How can a nanobody grip a surface where exposed charges surround a modest nonpolar patch? On the bacterial peptide methionine sulfoxide reductase MsrB, this site combined strands bearing glutamate, valine and threonine with proline-containing loops, so burying carbon risked stripping polar groups of water. Every structure and mutational effect here was inferred by computation, not measured.

Target sequence: MDKIVKSDEEWRRELSPEAYRITRQHGTERPFSNDRFPKAPGTFRCVACGLPLFDAATKYDSGSGWPSFWKPLSEQVVEETEDRSLGMVRTEVHCARCESHLGHVFPDGPEPTGLRYCINGAALRFEPASESRT

Starting nanobody: QVQLVESGGGLVQAGGSLRLSCGASGTISSIHAFGWYRQASGKQRELVASIMRTGNPYYADSVKGRFTISRDNAKNTVYLQMNSLKPEDTAVYYCKAVVWESGEYNPYWGQGTQVTVSS

The predicted pose of the binder on its target:
Amino acid sequence: MDKIVKSDEEWRRELSPEAYRITRQHGTERPFSNDRFPKAPGTFRCVACGLPLFDAATKYDSGSGWPSFWKPLSEQVVEETEDRSLGMVRTEVHCARCESHLGHVFPDGPEPTGLRYCINGAALRFEPASESRT
Amino acid sequence: QVQLVESGGGLVQAGGSLRLSCGASGTISSIHAFGWYRQASGKQRELVASIMRTGNPYYADSVKGRFTISRDNAKNTVYLQMNSLKPEDTAVYYCKAVVWESGEYNPYWGQGTQVTVSS
Repeated sequence: MDKIVKSDEEWRRELSPEAYRITRQHGTERPFSNDRFPKAPGTFRCVACGLPLFDAATKYDSGSGWPSFWKPLSEQVVEETEDRSLGMVRTEVHCARCESHLGHVFPDGPEPTGLRYCINGAALRFEPASESRT
Repeated sequence: QVQLVESGGGLVQAGGSLRLSCGASGTISSIHAFGWYRQASGKQRELVASIMRTGNPYYADSVKGRFTISRDNAKNTVYLQMNSLKPEDTAVYYCKAVVWESGEYNPYWGQGTQVTVSS
């Protein structure tokens, strides 16, 4: 995956303040604040670079208050990093192309993968399938 | 293809301990996550514990504080240390591995190992 490299100033100009804080500064949105996406077929893309990350068919209601997916579109669109903050081990997830922070993945998800990609809604842009067919 | 073999099951008195092991073999590039599931007679299979490649674990409420999951990534092996066992823990325990293959997460299951806890 070829990386997208931009200056911090360029990212600040292109992103909303909330998206910038979350994707570039490793922020976390409050639960139940940014999960107002349509329940329709489509693709969730990185808000910063537009890389396709998740298929709407993999989104489910985890009860956590964050958008949750049981797998990404492919292993190549996200990268995972160990996060040992607060004396516990978590797995941080970021966009493979622009390295924007997205959220974390947990092994308490549904079958078939058993994975829960817990993603900040402000890090995502939804593209409905009717628009992507063009 | 991935093959999983569980071991370490058996009969134990309540309050006792067992250690389950599950080794993965075959054509393996990386195992993303391991899980231990159990199925008591006449019941649905349930998740007991799981662990990410990074060591990030999950435990069902019924076993939290009593069971510990761990993995050895070099040996492609997952373990379940089961302490303070109760008769309610009696079940067939199954190992699961989730592997990236050809752009997909593919699950693999072991054949299971019986754990019986007598009162």

Numbering ran sequentially along each chain, without an antibody scheme. All mutations were in the binder, and the starting design served as the first lead.

The first mutant combined His32Lys in CDR1, Thr54His in CDR2 and Tyr105Phe in CDR3, and predicted binding was essentially unchanged. Lys32 turned a hydrogen bond with target Glu80 into a salt bridge. However, His54 lost the hydrogen bond to target Thr91, and Phe105 lost the one to target Tyr117 along with most of its packing. Gains and losses may have cancelled.

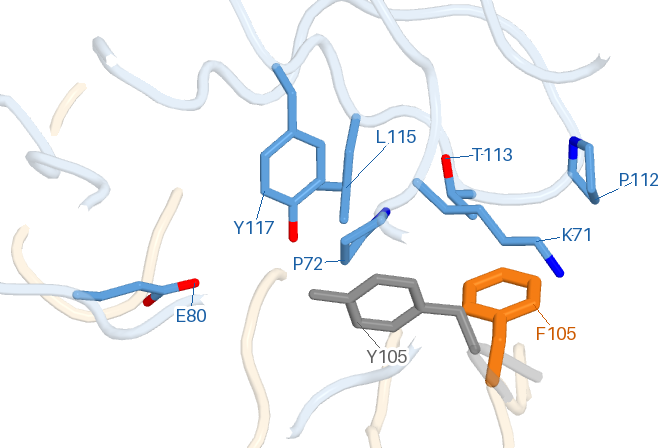
Tyr105Phe near target Lys71, Thr113 and Tyr117, with the old side chain gray, the new one orange and target residues blue. Each close-up shows one of several predicted models, with close polar atoms joined by dashes; some don't hold up in repeat predictions, and the text doesn't count them.

His32Tyr, Pro57Thr and Tyr105Arg together were predicted to diminish binding. Tyr32 still hydrogen-bonded to target Glu80, and CDR2 position 57 remained peripheral. Arg105 kept the bond to target Tyr117 but gave up packing against target Lys71, Pro72 and Thr113, a possible cost of placing a cation near lysine.

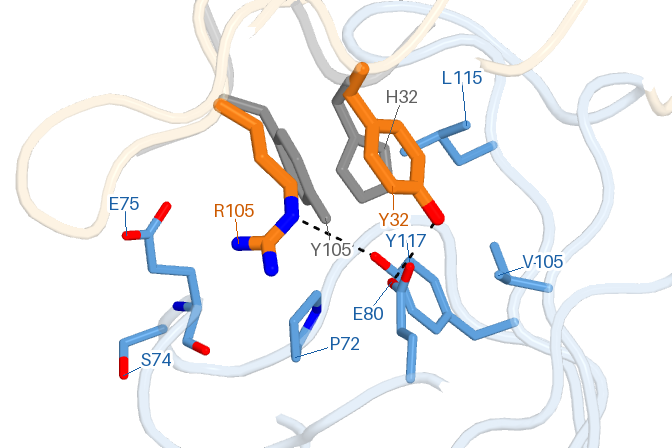
Tyr105Arg and His32Tyr with target Glu80, Leu115 and Tyr117.

For Asn56Arg, Glu104Arg and Tyr105Phe, the predicted effect was strongly negative, and no reliable complex emerged. In the lead, CDR2 Asn56 had hydrogen-bonded to the backbone of target Val105, and CDR3 Glu104 had paired with target Lys71. Reversing the latter charge plausibly replaced attraction with repulsion.

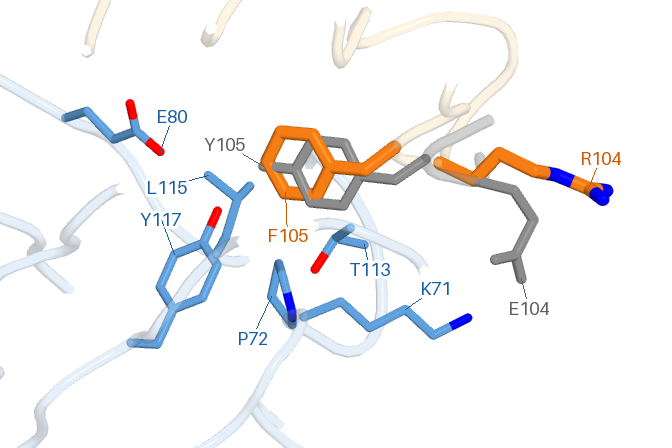
Tyr105Phe and Glu104Arg near target Lys71, Pro72 and Tyr117.

Asn56Asp, Tyr58Asp and Tyr105Phe were predicted to diminish binding sharply. The binder's placement became uncertain, leaving only the old contacts to interpret. CDR2 Tyr58 had lain against target Pro107 and Asp108, where aspartate would remove a ring and bring two acids together.

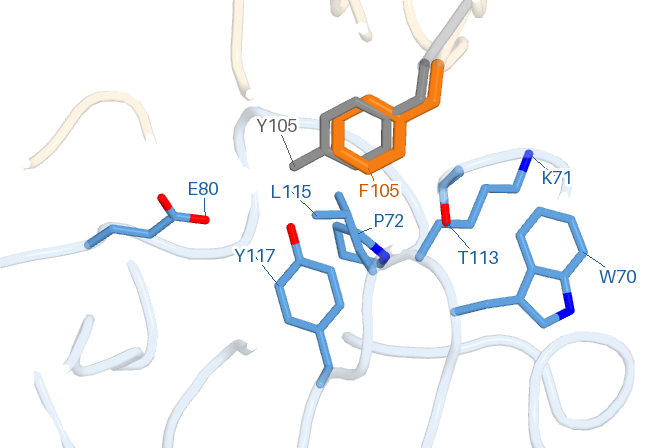
Tyr105Phe beside target Lys71, Thr113 and Tyr117.

The mutant carrying Thr54Leu, Gly55Ile, Asn56Tyr and Trp100Arg had a strongly negative predicted effect, with no trustworthy pose. Three small CDR2 residues near target Val89 and Thr91 became bulky at once, perhaps crowding that strand. CDR3 also lost the tryptophan that had covered target Ser74 and Glu75.

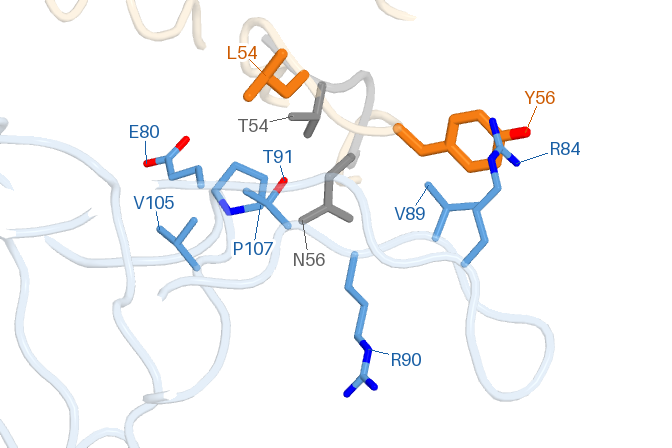
Asn56Tyr and Thr54Leu near target Val89, Arg90 and Thr91.

Gly55Glu with Pro107Phe was predicted to diminish binding greatly, and the model could not settle on an arrangement. Binder Gly55 had only grazed target Val89, as CDR3 Pro107 had target Pro112, so contacts explained little. Glycine and proline may have mattered for loop shape.

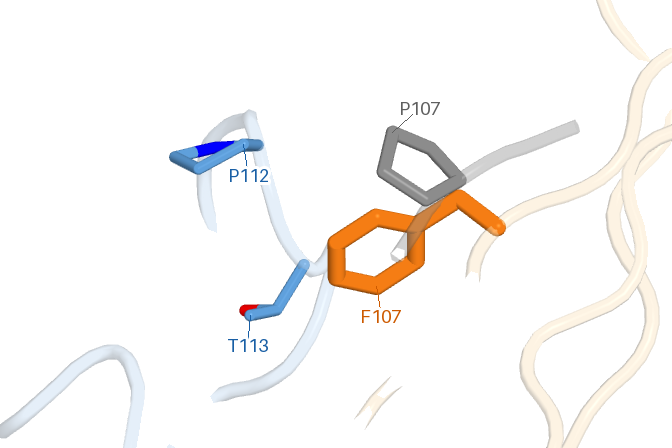
Binder Pro107Phe beside target Pro112 and Thr113.

With His32Val and Val98Asn, the predicted effect was strongly negative, and the docking was unreliable. Valine could not reproduce the hydrogen bond from His32 to target Glu80 and was perhaps too short to compensate by packing. Asparagine put a polar amide where CDR3 Val98 had rested against target Thr113.

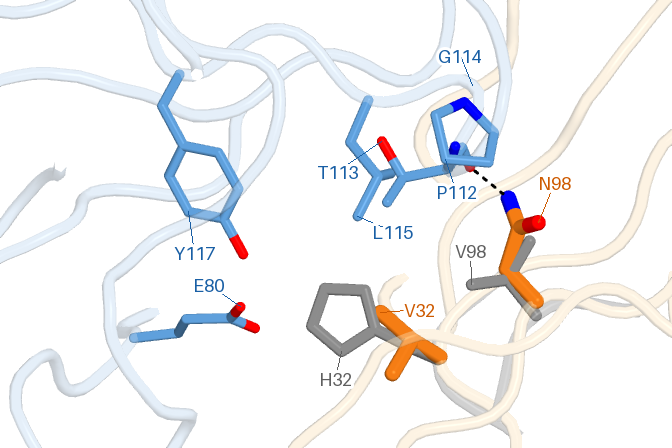
Val98Asn and His32Val near target Glu80, Thr113 and Leu115.

His32Leu with Val98Pro was predicted to boost binding, and this mutant became the current lead. Leu32 packed against target Glu80 and Leu115, showing that the histidine's hydrogen bond was dispensable here. Pro98 retained contact with target Thr113 and may have stiffened CDR3. Binder Met52 additionally reached target Thr91 and Phe106, although binder Tyr105 lost its bond to target Tyr117.

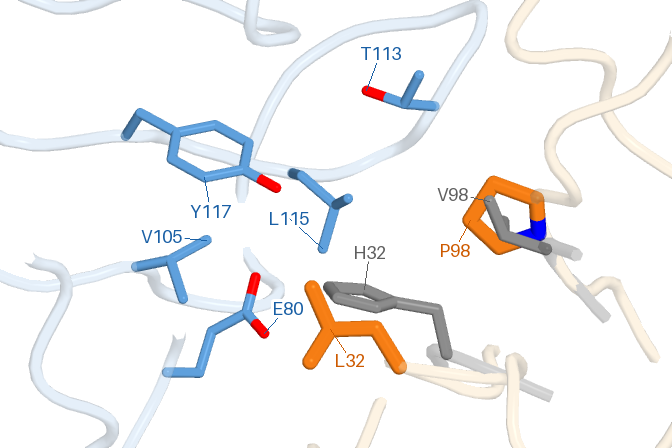
His32Leu and Val98Pro with target Glu80, Thr113 and Leu115.

Leu32Arg, Glu101Leu and Tyr105Leu gave a positive predicted effect, and all three were carried forward. Arg32 exchanged packing for a salt bridge with target Glu80. Leu105 still touched target Lys71 and Thr113, though no longer Leu115, while CDR3 position 101 had no steady contact before or after. The new ion pair may have helped, but binder Lys96 lost one with target Glu111, and no mutation was isolated.

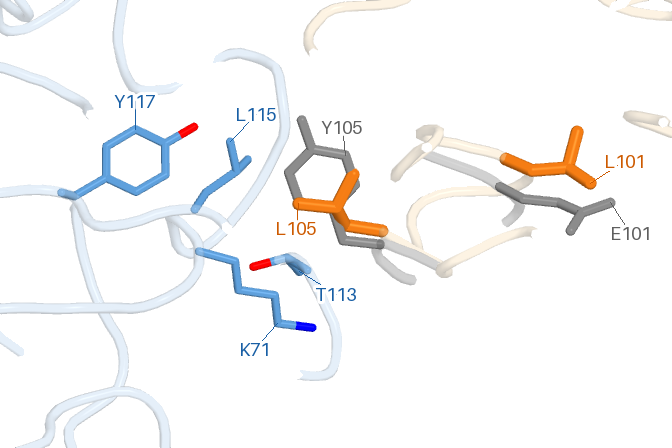
Tyr105Leu and Glu101Leu with target Lys71, Thr113 and Leu115.

Thr54Arg, Lys96Arg, Pro98Leu and Glu104Lys were predicted to diminish binding severely, leaving no credible binding mode. The replaced residues had hydrogen-bonded to target Thr91 and the Pro112 backbone, packed against target Thr113 and Leu115, and paired with target Lys71. Disturbing so many anchors, including another charge reversal at binder position 104, was probably too much.

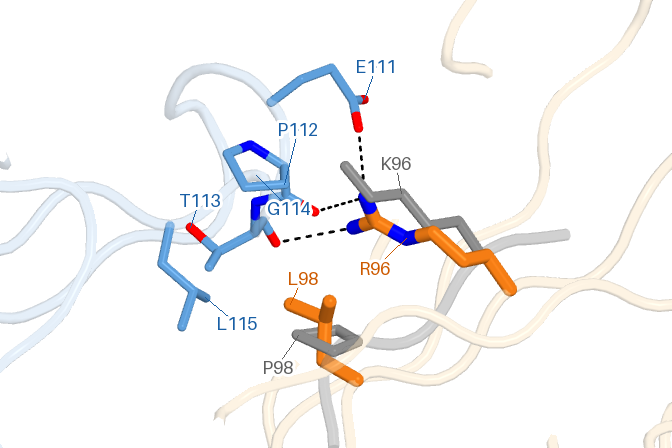
Lys96Arg and Pro98Leu near target Glu111, Pro112 and Thr113.

The predicted effect of Arg32Leu with Met52Leu was negative. Leu32 surrendered the salt bridge to target Glu80 and made only glancing contact in return. In CDR2, Leu52 kept target Val105 and Pro107 but traded Leu115 for Phe106. Neither leucine covered target Leu115 well, and binder Asn56 stopped packing on target Val89, suggesting a looser fit.

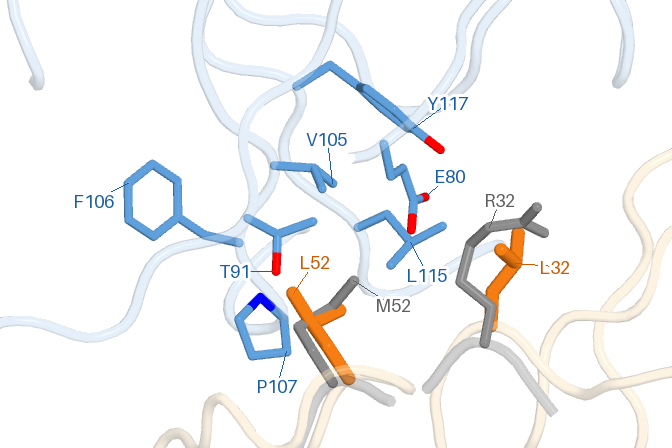
Met52Leu and Arg32Leu with target Glu80, Phe106 and Leu115.

Arg32Leu with Phe34Met left predicted binding about level, so the current lead stayed. Here Leu32 did pack against target Glu80 and Leu115, apparently making up for the salt bridge, and binder Asn56 gained contact with target Arg90. CDR1 position 34 had no persistent target contact with either side chain.

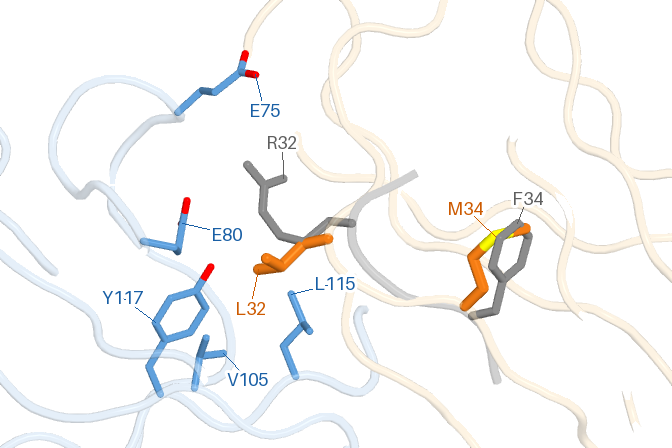
Arg32Leu and Phe34Met with target Glu80, Val105 and Leu115.

Ala33Met, Ser50Thr, Pro57Phe and Pro98Leu were predicted to diminish binding. CDR1 Met33 reached target Pro107, Gly114 and Leu115, while binder Met52 lost Leu115, perhaps through competition for space. CDR2 Thr50 kept its hydrogen bond to the target Pro107 backbone but lost packing there. Phe57 stayed peripheral, and Leu98 preserved the proline's contacts. Added contacts did not ensure a better prediction.

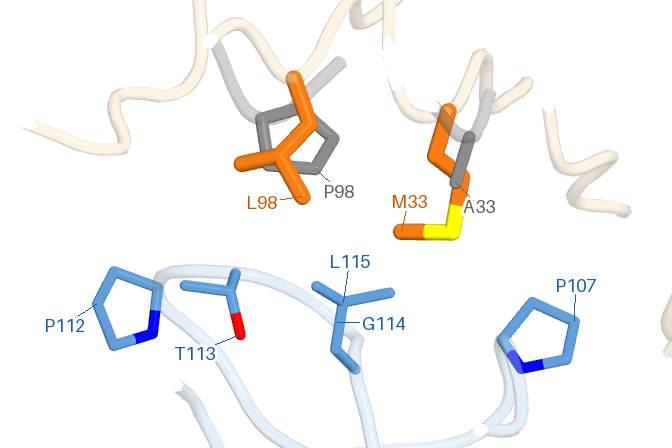
Pro98Leu and Ala33Met near target Pro107, Thr113 and Leu115.

Ser50Asn, Ile51Gln, Asn56Asp and Pro98Glu produced a strongly negative predicted effect. Asn50 added a hydrogen bond to the target Gly114 backbone, Asp56 added one to the Val89 backbone, and Gln51 remained marginal. However, Glu98 lost target Leu115, and binder Thr54, Leu105 and Pro107 each lost packing. The cost of desolvating new polar groups may have outweighed their bonds.

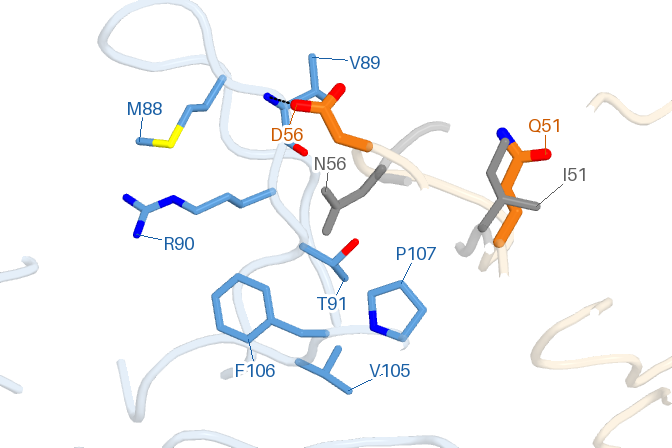
Asn56Asp and Ile51Gln near target Val89, Thr91 and Pro107.

Arg32Asn with Tyr58Asp was predicted to diminish binding substantially. Asn32 reduced the salt bridge with target Glu80 to a hydrogen bond. Asp58 placed a negative charge beside target Asp108, where the tyrosine had packed. Because position 32 had tolerated losing its charge, repulsion at position 58 seemed the likelier cause.

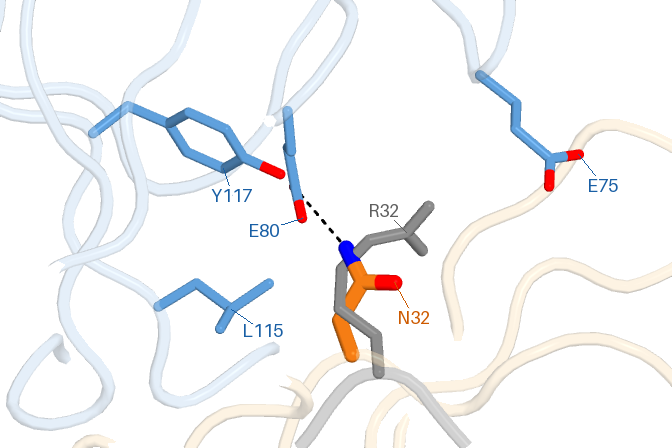
Arg32Asn with target Glu80, Leu115 and Tyr117.

For Ser50Thr, Glu104Val, Leu105Arg and Pro107Met, the predicted effect was heavily negative, and no dependable geometry was obtained. Ser50Thr had earlier been compatible with a defined pose, which cast suspicion on CDR3. There the mutant removed the acid paired with target Lys71, put a cation nearby and replaced the proline lying against target Pro112.

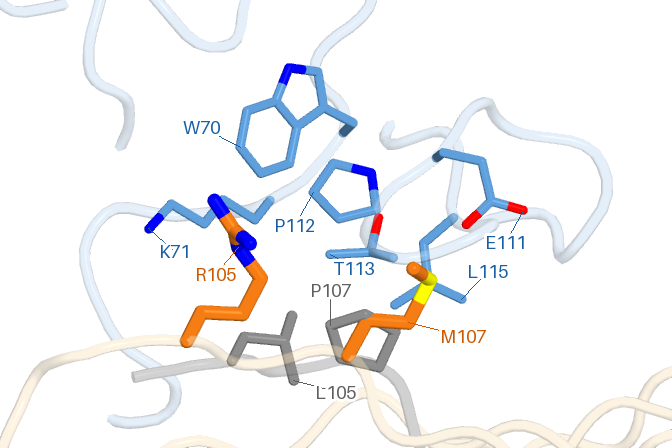
Binder Leu105Arg and Pro107Met near target Lys71, Pro112 and Thr113.

Arg32Leu, Phe34Met, Met52Leu and Asn56Thr were predicted to boost binding, and all four were kept. Leu32 packed against target Glu80 and Leu115, while Met34 remained without a steady contact. Leu52 left target Leu115 but spanned Thr91, Val105, Phe106 and Pro107. Thr56 retained the asparagine's hydrogen bond to the target Val89 backbone, added bonds to the Thr91 backbone and side chain, and packed against Val89 and Arg90. The first two mutations had been neutral together, which pointed to the CDR2 pair without separating its members.

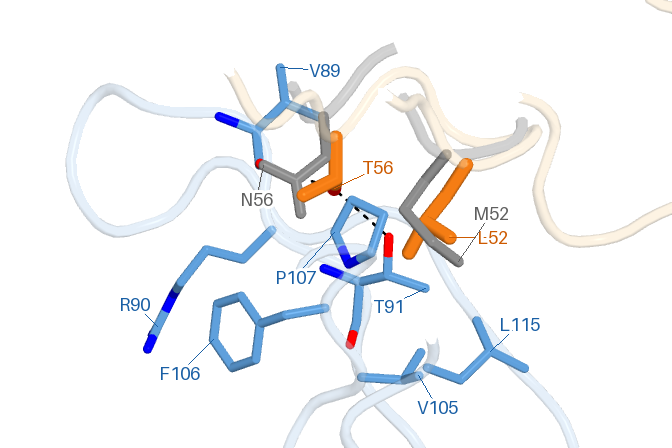
Met52Leu and Asn56Thr with target Val89, Thr91 and Phe106.

This mutant was the best overall, with a confidently modelled interface and far better predicted binding than the start. It carried His32Leu, Phe34Met, Met52Leu, Asn56Thr, Val98Pro, Glu101Leu and Tyr105Leu.

Final nanobody: QVQLVESGGGLVQAGGSLRLSCGASGTISSILAMGWYRQASGKQRELVASILRTGTPYYADSVKGRFTISRDNAKNTVYLQMNSLKPEDTAVYYCKAPVWLSGELNPYWGQGTQVTVSS

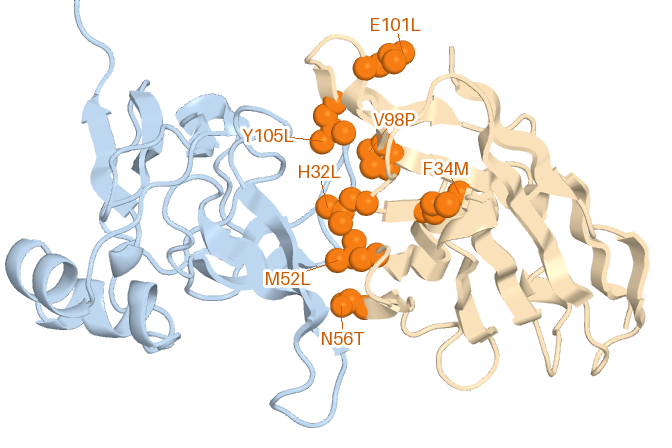
The whole final complex, with the target pale blue, the binder pale orange and side chains that differ from the start as orange spheres.

The predictions favored a CDR2 fitted closely to the target's strands. Small hydroxyl residues suited it: binder Thr54 and Thr56 at target Thr91, and Ser50 at the target Pro107 backbone. Between them, Leu52 covered the nonpolar patch when accompanied by Thr56, and Tyr58 lay against target Pro107 and Asp108. Binder position 32 accepted either leucine for packing or arginine for pairing with target Glu80, an acid that binder Arg53 engaged in the final model. In CDR3, the favored arrangement placed compact nonpolar Pro98 and Leu105 against target Thr113, Lys96 and Pro107 at target Pro112, and Trp100 over target Pro72, Ser74 and Glu75.

The predictions disfavored aspartate at binder position 58, bulky or charged residues at 55 and 56, polar residues at 98, arginine at 105 and replacement of binder Pro107. Every mutant lacking Glu104 also fared badly, although its salt bridge was not among the final model's contacts. Because these mutations were all tested in combinations, each remained a caution about a position rather than an isolated effect.